# Minibinder variants against UPF0311 protein ASG30_05040

The site on UPF0311 protein ASG30_05040, from Pseudomonadota, asks a binder to handle two kinds of surface at once. One is a helix whose small alanine side chains sit among charged residues. The other is a stretch of strands and loops where arginines and aspartates mix with hydrophobic groups. The binder here is a 74-residue minibinder.

Target sequence: MIQTRPLFEVRFSVPEIVDVGDTPAGRRRVATVAGGTFEGERLGGEVLGSAGGDWMLARPDGVLVLDVRLQLRTREGELIHMAYRGLRHGPADVMARLAAGEAVDPASYYFRIVPTFETGAPRLQWLHRIIAIGTGRREAGGPIYQIHEVL

Starting binder sequence: MTEEEREVAEAKETIRALLRRRDPLQAQLDFLEALGLAPPGSNNVADALTKTIGEMDKVLDAIGEFVDDREDFN

Computed backbone of the complex, before any changes:
């Protein structure tokens, strides 16, 4: 049985989208990260408003593929590069409610990510030796992710 | 408000209006299914509900994509 423990929650905003348009692989949109926060028992701080983005691909089968890079800074000043890929999909009526800005139970749709971390901070080298997974949810201010360490 | 912002707001209201019509139809179909009255071809009302909801879902998908192309739902 796979066991996990919380690592941190992260939230950030993506106020600008470059809509590349339809490609053979799906619709490409690129969003710029404009900042945010992350908080957990062992580390917490801010999401930097630079050098971050989401290279989204809306596949023809209705799956949104996420491909994200974030730069995090702990309250101690330590820098972390967080990279993740993920999938988001759900029933048409549920996804339409999300599009219209309605509050939707996160359990009614699928939103999962697999992140990795890179850092030069001596205190955080253990991030290079874990596997992490996460669940996402959408709220009015942008995405929110609950990240767990696989034990 | 820009013209694009107005179009997005109208699209969202259209989604809400469609969902207000869809939800009662889905509830009726769910009720028929719970009574065992909804197998395909077994009940003209259940078949019509299934078809109608399916078409509404196609429209919801298209309008939702219109909104998503103009707003980020990451």
């Amino acid at each position: 049985m796979i066991q996990t423990r919380p690592l941190f929650e992260v939230r950030f905003s993506v106020p600008e989208i470059v809509d590349v348009g339809d490609t053979p692989a799906g619709r490409r949109r690129v969003a710029t990260v404009a900042g945010g926060t992350f908080e957990g028992e062992r580390l917490g701080g801010e999401v930097l408003g630079s050098a971050g983005g989401d290279w989204m691909l809306a596949r023809p089968d209705g799956v949104l593929v996420l491909d994200v890079r974030l730069q995090l800074r702990t309250r101690e000043g330590e820098l972390i590069h967080m990279a993740y890929r993920g999938l988001r999909h759900g029933p048409a009526d549920v996804m339409a409610r999300l599009a219209a800005g309605e509050a939707v139970d996160p359990a009614s749709y699928y939103f999962r990510i697999v992140p990795t971390f890179e850092t030069g901070a001596p205190r955080l080298q253990w991030l290079h030796r874990i596997i992490a997974i996460g669940t996402g949810r959408r709220e009015a201010g942008g995405p929110i992710y609950q990240i767990h360490e696989v034990l | 408000m820009t013209e694009e912002e107005r179009e997005v707001a109208e699209a969202k209201e259209t989604i809400r209006a469609l969902l207000r019509r869809r939800d009662p139809l889905q509830a009726q179909l769910d009720f028929l299914e719970a009574l065992g009255l909804a197998p395909p071809g077994s009940n003209n009302v259940a078949d019509a509900l299934t078809k109608t909801i399916g078409e509404m879902d196609k429209v919801l998908d298209a309008i939702g994509e219109f909104v998503d192309d103009r707003e980020d739902f990451n």

At the start, binder helix 1 and part of helix 2 lie against the target helix, from Ala92 to Ala100. The end of helix 2 and the C-terminal tail, binder residues 72 to 74, reach across to the target's strands.

All structures and outcomes here come from computational prediction, not from an assay. Each variant is made from, and compared with, the best design so far, called the template.

## The end of helix 2 and the tail

Against the target, the E71L variant is predicted to perform on par with the template. Binder Glu71, at the end of helix 2, only grazes target Ile17 and Arg29, and leucine finds no stable partner. Binder Glu65 gains a salt bridge to target Arg29, with no evident net benefit. Position 71 appears peripheral, and the mutation is not kept.

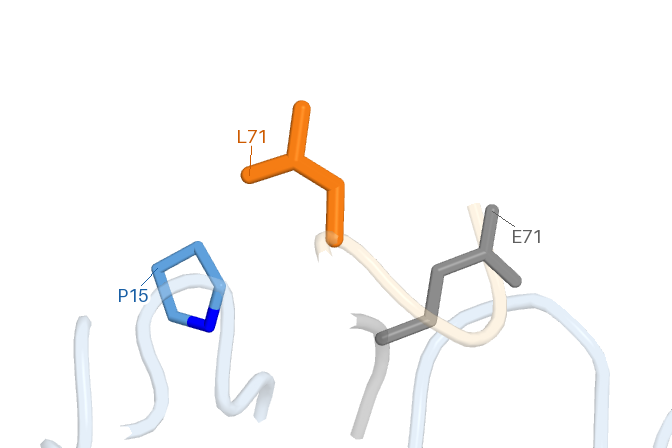
E71L near target Pro15, with the old binder overlaid on the new pose, the old side chain in gray, the new one in orange and the target in blue. Dashes in these pictures mark polar contacts in a single prediction; the text goes by what most predictions agree on, which may be fewer bonds.

Applied to this binder, D72I is predicted to be neutral for binding. In the tail, Asp72 rests against target Val14, Ile17 and Met56, while isoleucine lies against Val14, Pro15 and Ile17. A hydrophobic side chain looks better suited to these neighbors, but it mostly trades one contact for another. The template is unchanged.

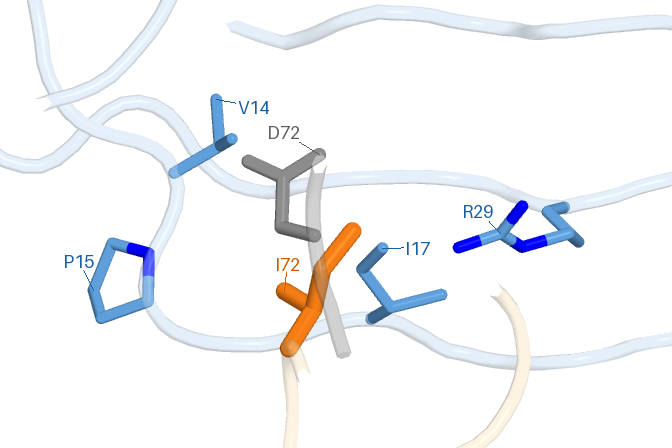
D72I beside target Val14, Pro15, Ile17 and Arg29, with the old binder overlaid on the new pose.

The binder is altered by D61E/D69A, and its predicted grip on the target tightens. In helix 2, Asp69 forms a salt bridge with target Arg27 but also sits close to the like charge of target Asp19. Alanine gives up both interactions and only skims the surface. Binder Asp61 touches target Ala92, whereas Glu61 has no settled contact in this model. Relief of charge repulsion is a plausible cause, though neither mutation is tested alone. Both enter the template.

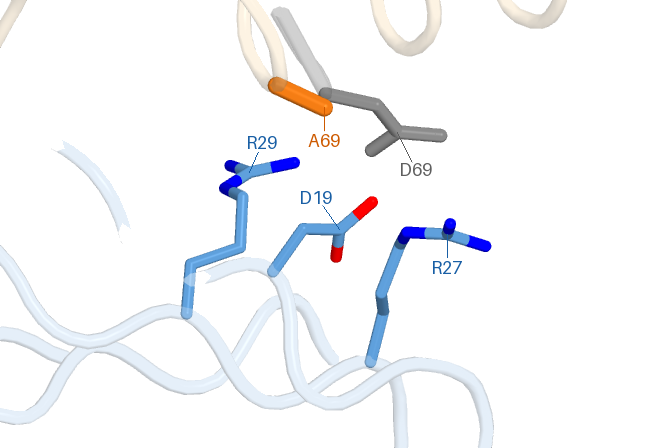
D69A with target Asp19, Arg27 and Arg29.

The model reports essentially unaltered binding for N74W. The binder's terminal Asn74 hydrogen-bonds to target Asp54, has a backbone hydrogen bond with Arg88 and lies against Leu66 and Pro143. Tryptophan loses those bonds and leans on target Phe111 and Pro143. Nonpolar contact may roughly repay the lost polar interactions. Asn74 stays.

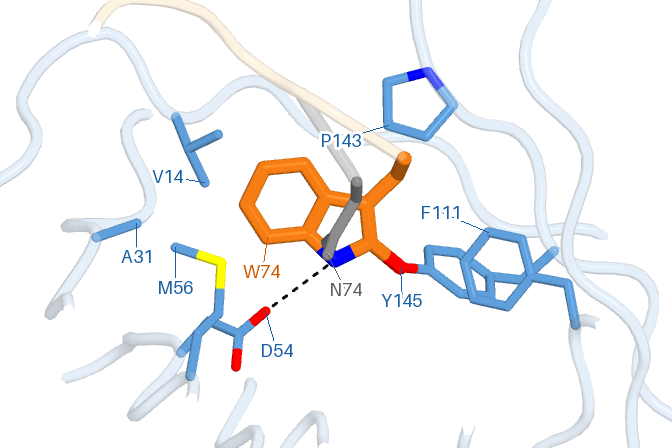
N74W among target Asp54, Met56, Phe111, Pro143 and Tyr145.

Predicted binding with F73W holds. Binder Phe73 sits against target Ile17 and Met56, while the larger indole meets Val14, Arg138 and Pro143 instead. Next to it, binder Asn74 loses its hydrogen bond to target Asp54. The tail seems able to rearrange around a different ring without gaining from it, and the template keeps Phe73.

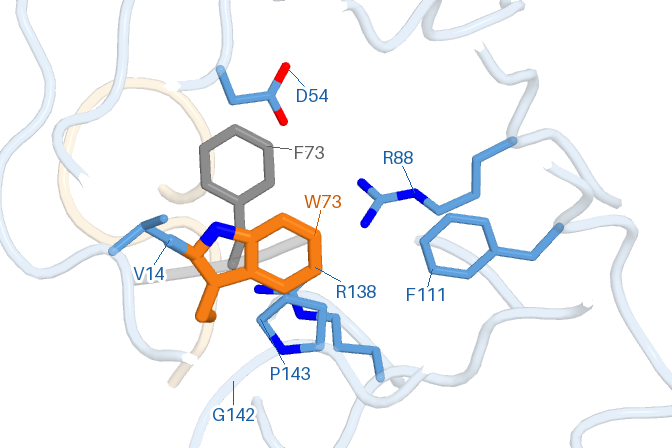
F73W with target Val14, Asp54, Arg138 and Pro143.

The D72G variant is predicted to perform better than the template. In this template, binder Asp72 only brushes target Val14, Ile17 and Arg138, and glycine keeps just a faint contact with Ile17, so new contacts do not explain the gain. Isoleucine also removed the charge, without benefit on the earlier template, which suggests that glycine's backbone freedom may help the tail settle. D72G is carried forward.

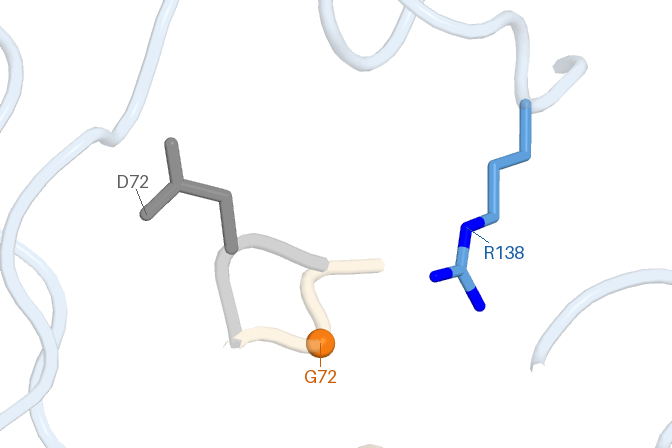
D72G near target Arg138, with the old binder overlaid on the new pose.

## The helical face and the terminal residue

V67Y is predicted to be strongly detrimental to binding. Binder Val67, in helix 2, fits against target Ala99. With tyrosine the complex cannot be modelled reliably, so the new contacts are unknown. A large aromatic ring probably does not fit where a compact side chain meets the target helix. Val67 is retained.

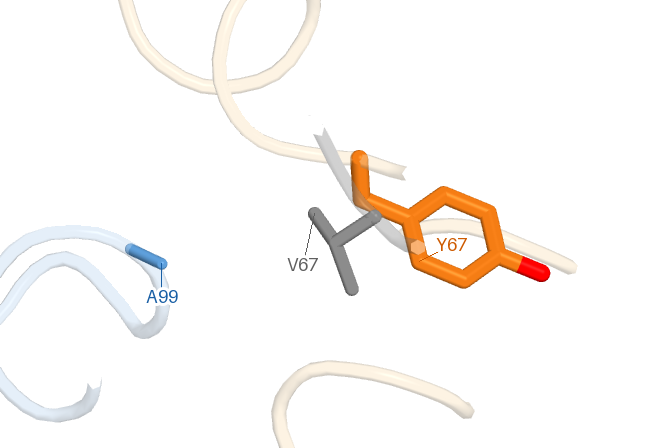
V67Y next to target Ala99.

With I15A/D68E/N74Q, the binder's modelled grip loosens. In helix 1, Ile15 covers target Ala96 and Ala100, whereas alanine scarcely reaches Ala100. Binder Asp68 pairs with target Arg88 and Arg138, and glutamate pairs with Arg29 and Arg88. Binder Gln74 preserves the asparagine's hydrogen bonds to target Asp54, Tyr145 and Arg88. Binder Arg16 and Leu19 pick up contacts with target Glu102 and Ala96, respectively. Lost packing at position 15 is a reasonable suspect, but the effects cannot be separated, and none of the mutations is kept.

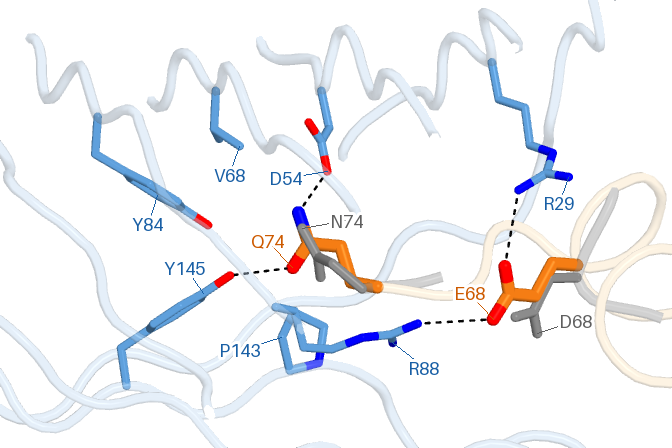
N74Q and D68E with target Arg29, Asp54, Arg88, Pro143 and Tyr145.

For R22K/N74Y, the model indicates impaired binding. Lysine in helix 1 keeps the salt bridge that Arg22 makes with target Asp93, but loses the packing against it. Binder Tyr74 spreads over a broad patch including target Phe12, Val14, Met56 and Phe111, while giving up the hydrogen bonds to Asp54 and Tyr145. Either change could be responsible, and the wider contact does not yield a better design. The template stands.

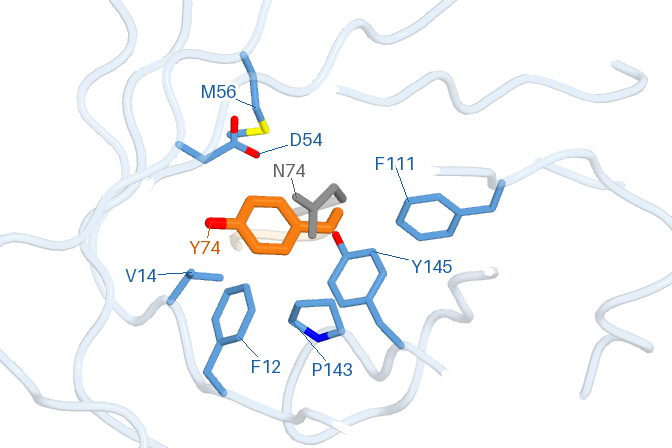
N74Y among target Phe12, Val14, Asp54, Met56, Phe111 and Pro143.

Computed binding with L19R/L60F/A69E worsens sharply. In the template, Leu19 lies against target Asp93 and Arg97, Leu60 against Asp93 and Ala96, and Ala69 near Asp19. The variant has no trustworthy placement on the target. Arginine beside target Arg97, a bulkier ring against the target helix and an acid restored near target Asp19 could each contribute. All are discarded.

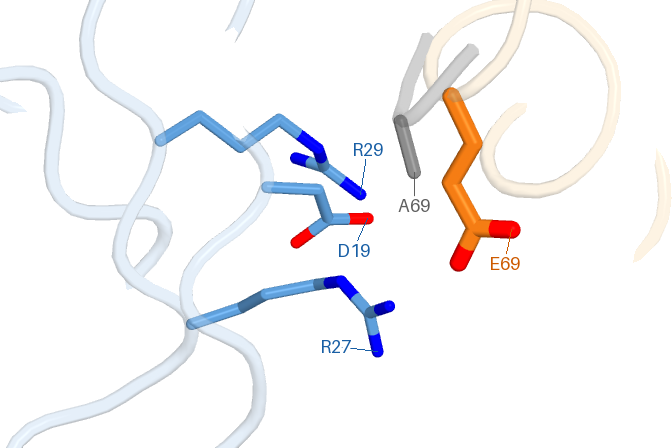
A69E with target Asp19, Arg27 and Arg29.

The N74M variant is expected to bind about as well as the template. Methionine abandons the asparagine's hydrogen bonds with target Asp54, Tyr145 and Arg88, and settles against Phe12, Val14, Asp54 and Pro143. As with tryptophan, this mixed pocket appears to accept nonpolar packing in place of polar bonds. Asn74 remains.

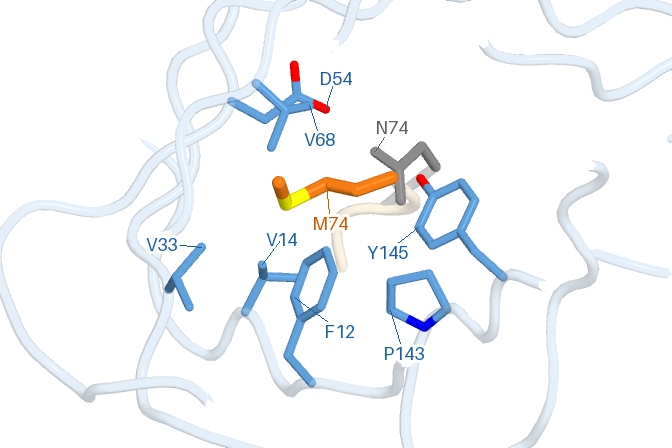
N74M among target Phe12, Val14, Asp54, Pro143 and Tyr145.

## Along the target helix

On this template, L19Q is predicted to be highly detrimental to binding. Binder Leu19 packs against target Asp93 and Arg97. Glutamine keeps the Arg97 contact and hydrogen-bonds to the backbone of Asp93. Even charged residues offer nonpolar carbon atoms for a leucine to cover, and glutamine may fit this spot less well, though the modest contact change does not explain so large a loss. Leu19 is kept.

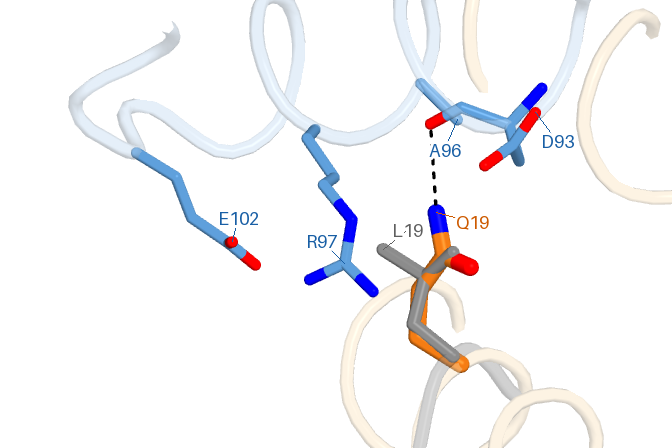
L19Q with target Asp93, Ala96, Arg97 and Glu102.

G64A tightens the binder's predicted hold on the target. Gly64, in helix 2, lies just within reach of target Ala99, and alanine lightly touches both Ala96 and Ala99. The added methyl group may fill a small gap, and alanine also favors a helical backbone more than glycine does. G64A joins the template.

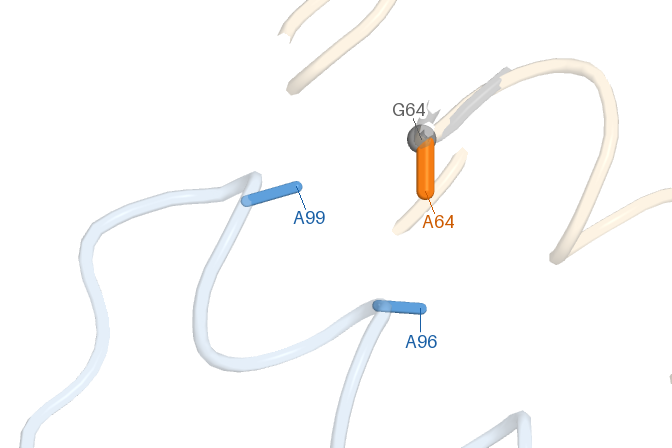
G64A facing target Ala96 and Ala99.

The model gives greatly impaired binding for R16V/L19Q. Binder Arg16 hydrogen-bonds to the backbone of target Ala100, which a valine side chain cannot do, and Val16 merely grazes target Glu102. Binder Gln19 again bonds to the backbone of target Asp93, this time keeping both of leucine's packing partners. Elsewhere, binder Asp57 comes near the like charge of target Asp93, while binder Leu60 and Phe73 gain contacts. L19Q alone was already very costly, so the share of R16V is unknown. Neither is adopted.

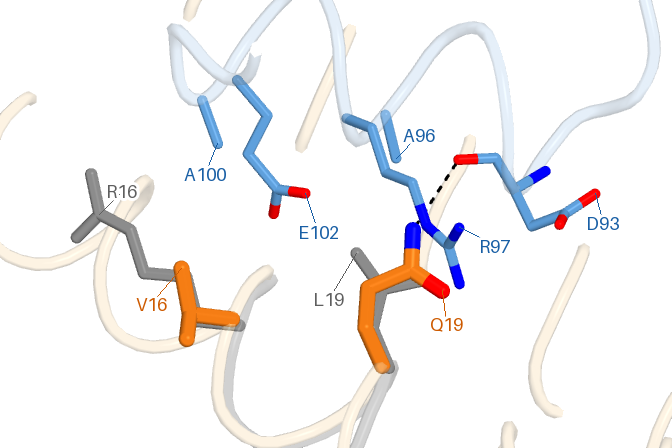
L19Q and R16V with target Asp93, Ala96, Arg97, Ala100 and Glu102.

## Across the helices and the strand surface

Modelled binding with I15L/E61S/F73Y improves. Binder Ile15 touches target Ala96 and Ala100, while leucine shifts to Ala99 and Ala100, and binder Leu19 now covers Ala96. Serine at position 61 largely gives up the glutamate's contact with target Ala92. In the tail, Phe73 lies against target Val14, Met56 and Pro143, whereas tyrosine rests on Gly142. Binder Glu65 also stops packing against target Arg27. The paired leucines may fit the target's alanines better, but no single mutation can be credited. All three are carried forward.

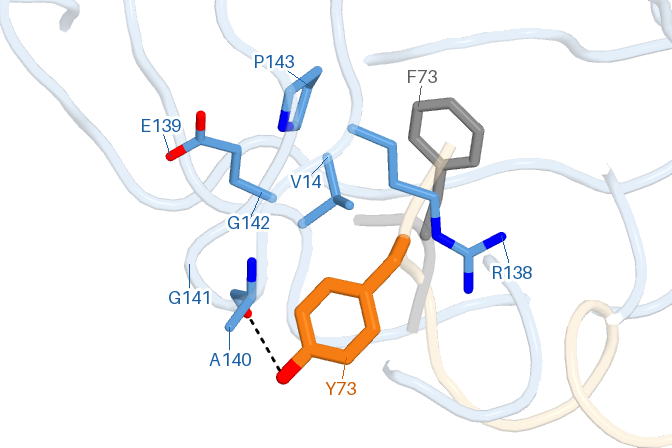
F73Y beside target Val14 and the segment from Arg138 to Pro143.

Against the target, the E65R variant is predicted to perform worse than the template. Glu65, in helix 2, forms a salt bridge with target Arg29. Arginine loses that pairing and makes only glancing contact with target Arg59 and Pro60, although binder Asp68 gains a backbone hydrogen bond to target Arg29. A positive charge probably suits this arginine-rich surface poorly. Glu65 stays.

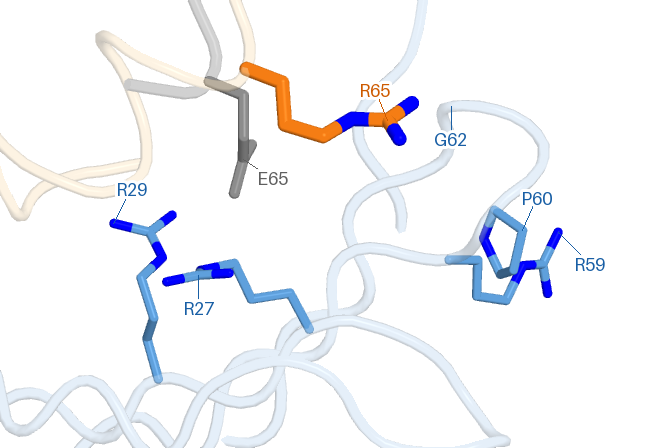
E65R with target Arg27, Arg29, Arg59 and Pro60.

L19N is predicted to be neutral for binding. Binder Leu19 now spans target Asp93, Ala96 and Arg97. Asparagine contacts only Asp93, hydrogen-bonding to its backbone, and binder Leu60 gains a contact with the same residue. Polarity alone therefore cannot explain the glutamine result. The shorter amide may fit better, or the newer template may be more forgiving. The template keeps Leu19.

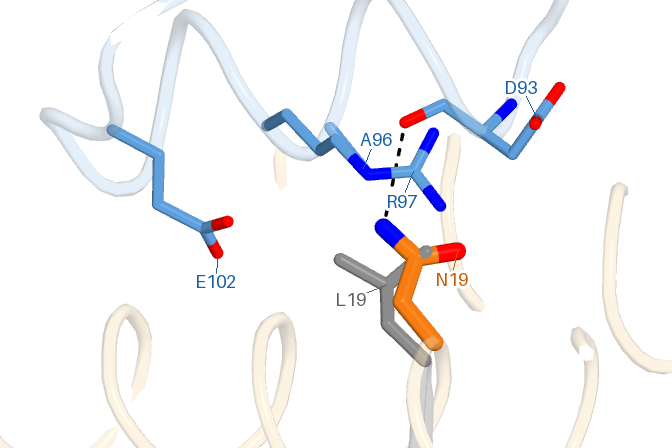
L19N with target Asp93, Ala96, Arg97 and Glu102.

The binder is altered by R22Y/N74V, and its computed grip loosens greatly. In the template, Arg22 packs and pairs with target Asp93, and Asn74 has a backbone hydrogen bond with target Arg88. The variant's position is too uncertain for its contacts to be read. Tyrosine cannot form the salt bridge, and position 74 has tolerated other nonpolar residues, which points toward R22Y, although the branched valine may also matter. Neither mutation is kept.

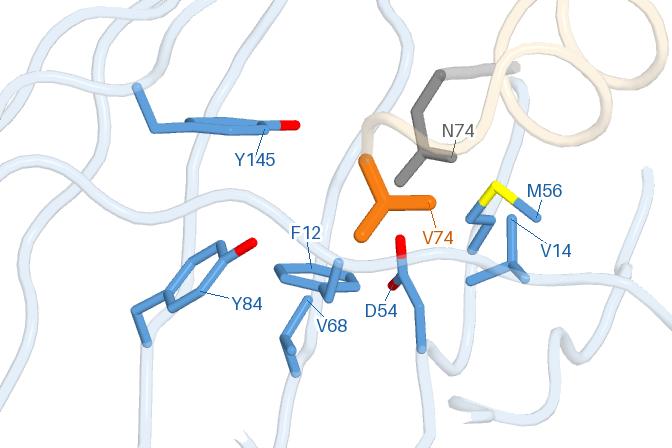
N74V among target Phe12, Val14, Asp54, Met56 and Tyr145.

## The whole interface

The best design is the I15L/E61S/F73Y variant, which also inherits G64A, D69A and D72G. It is predicted to bind far better than the starting binder, and its interface is modelled with confidence.

Best binder sequence: MTEEEREVAEAKETLRALLRRRDPLQAQLDFLEALGLAPPGSNNVADALTKTIGEMDKVLSAIAEFVDAREGYN

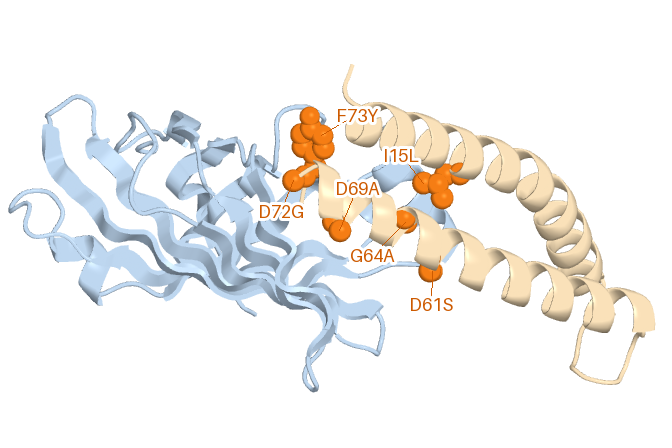
The final complex, with the target in pale blue, the binder in pale orange and the side chains that differ from the start as orange spheres.

Against the target helix, the predictions favor compact aliphatic side chains. Binder Leu15, Leu19, Leu60 and Val67 cover target Ala96, Ala99 and Ala100, and alanine is preferred to glycine at binder position 64. Polar contacts border this patch: binder Arg16 bonds to the backbone of target Ala100, and binder Arg22 and Asp23 pair with target Asp93 and Arg97. The clearest changes to avoid are tyrosine at 67 and glutamine at 19, although asparagine at 19 is tolerated in the best design. Replacing Arg22 also looks risky, but is only tested alongside other mutations.

Toward the strands, the predictions favor acids that reach the target's arginines, with binder Glu65 meeting Arg29 and binder Asp68 meeting Arg88 and Arg138. Reversing the charge at 65 is disfavored. Position 69, close to target Asp19, seems better left small and neutral, on evidence from combined mutations only.

In the binder's tail, the predictions favor glycine at 72 and accommodate several aromatic rings at 73. Asparagine serves at 74, where tryptophan or methionine changes the contacts without improving predicted binding.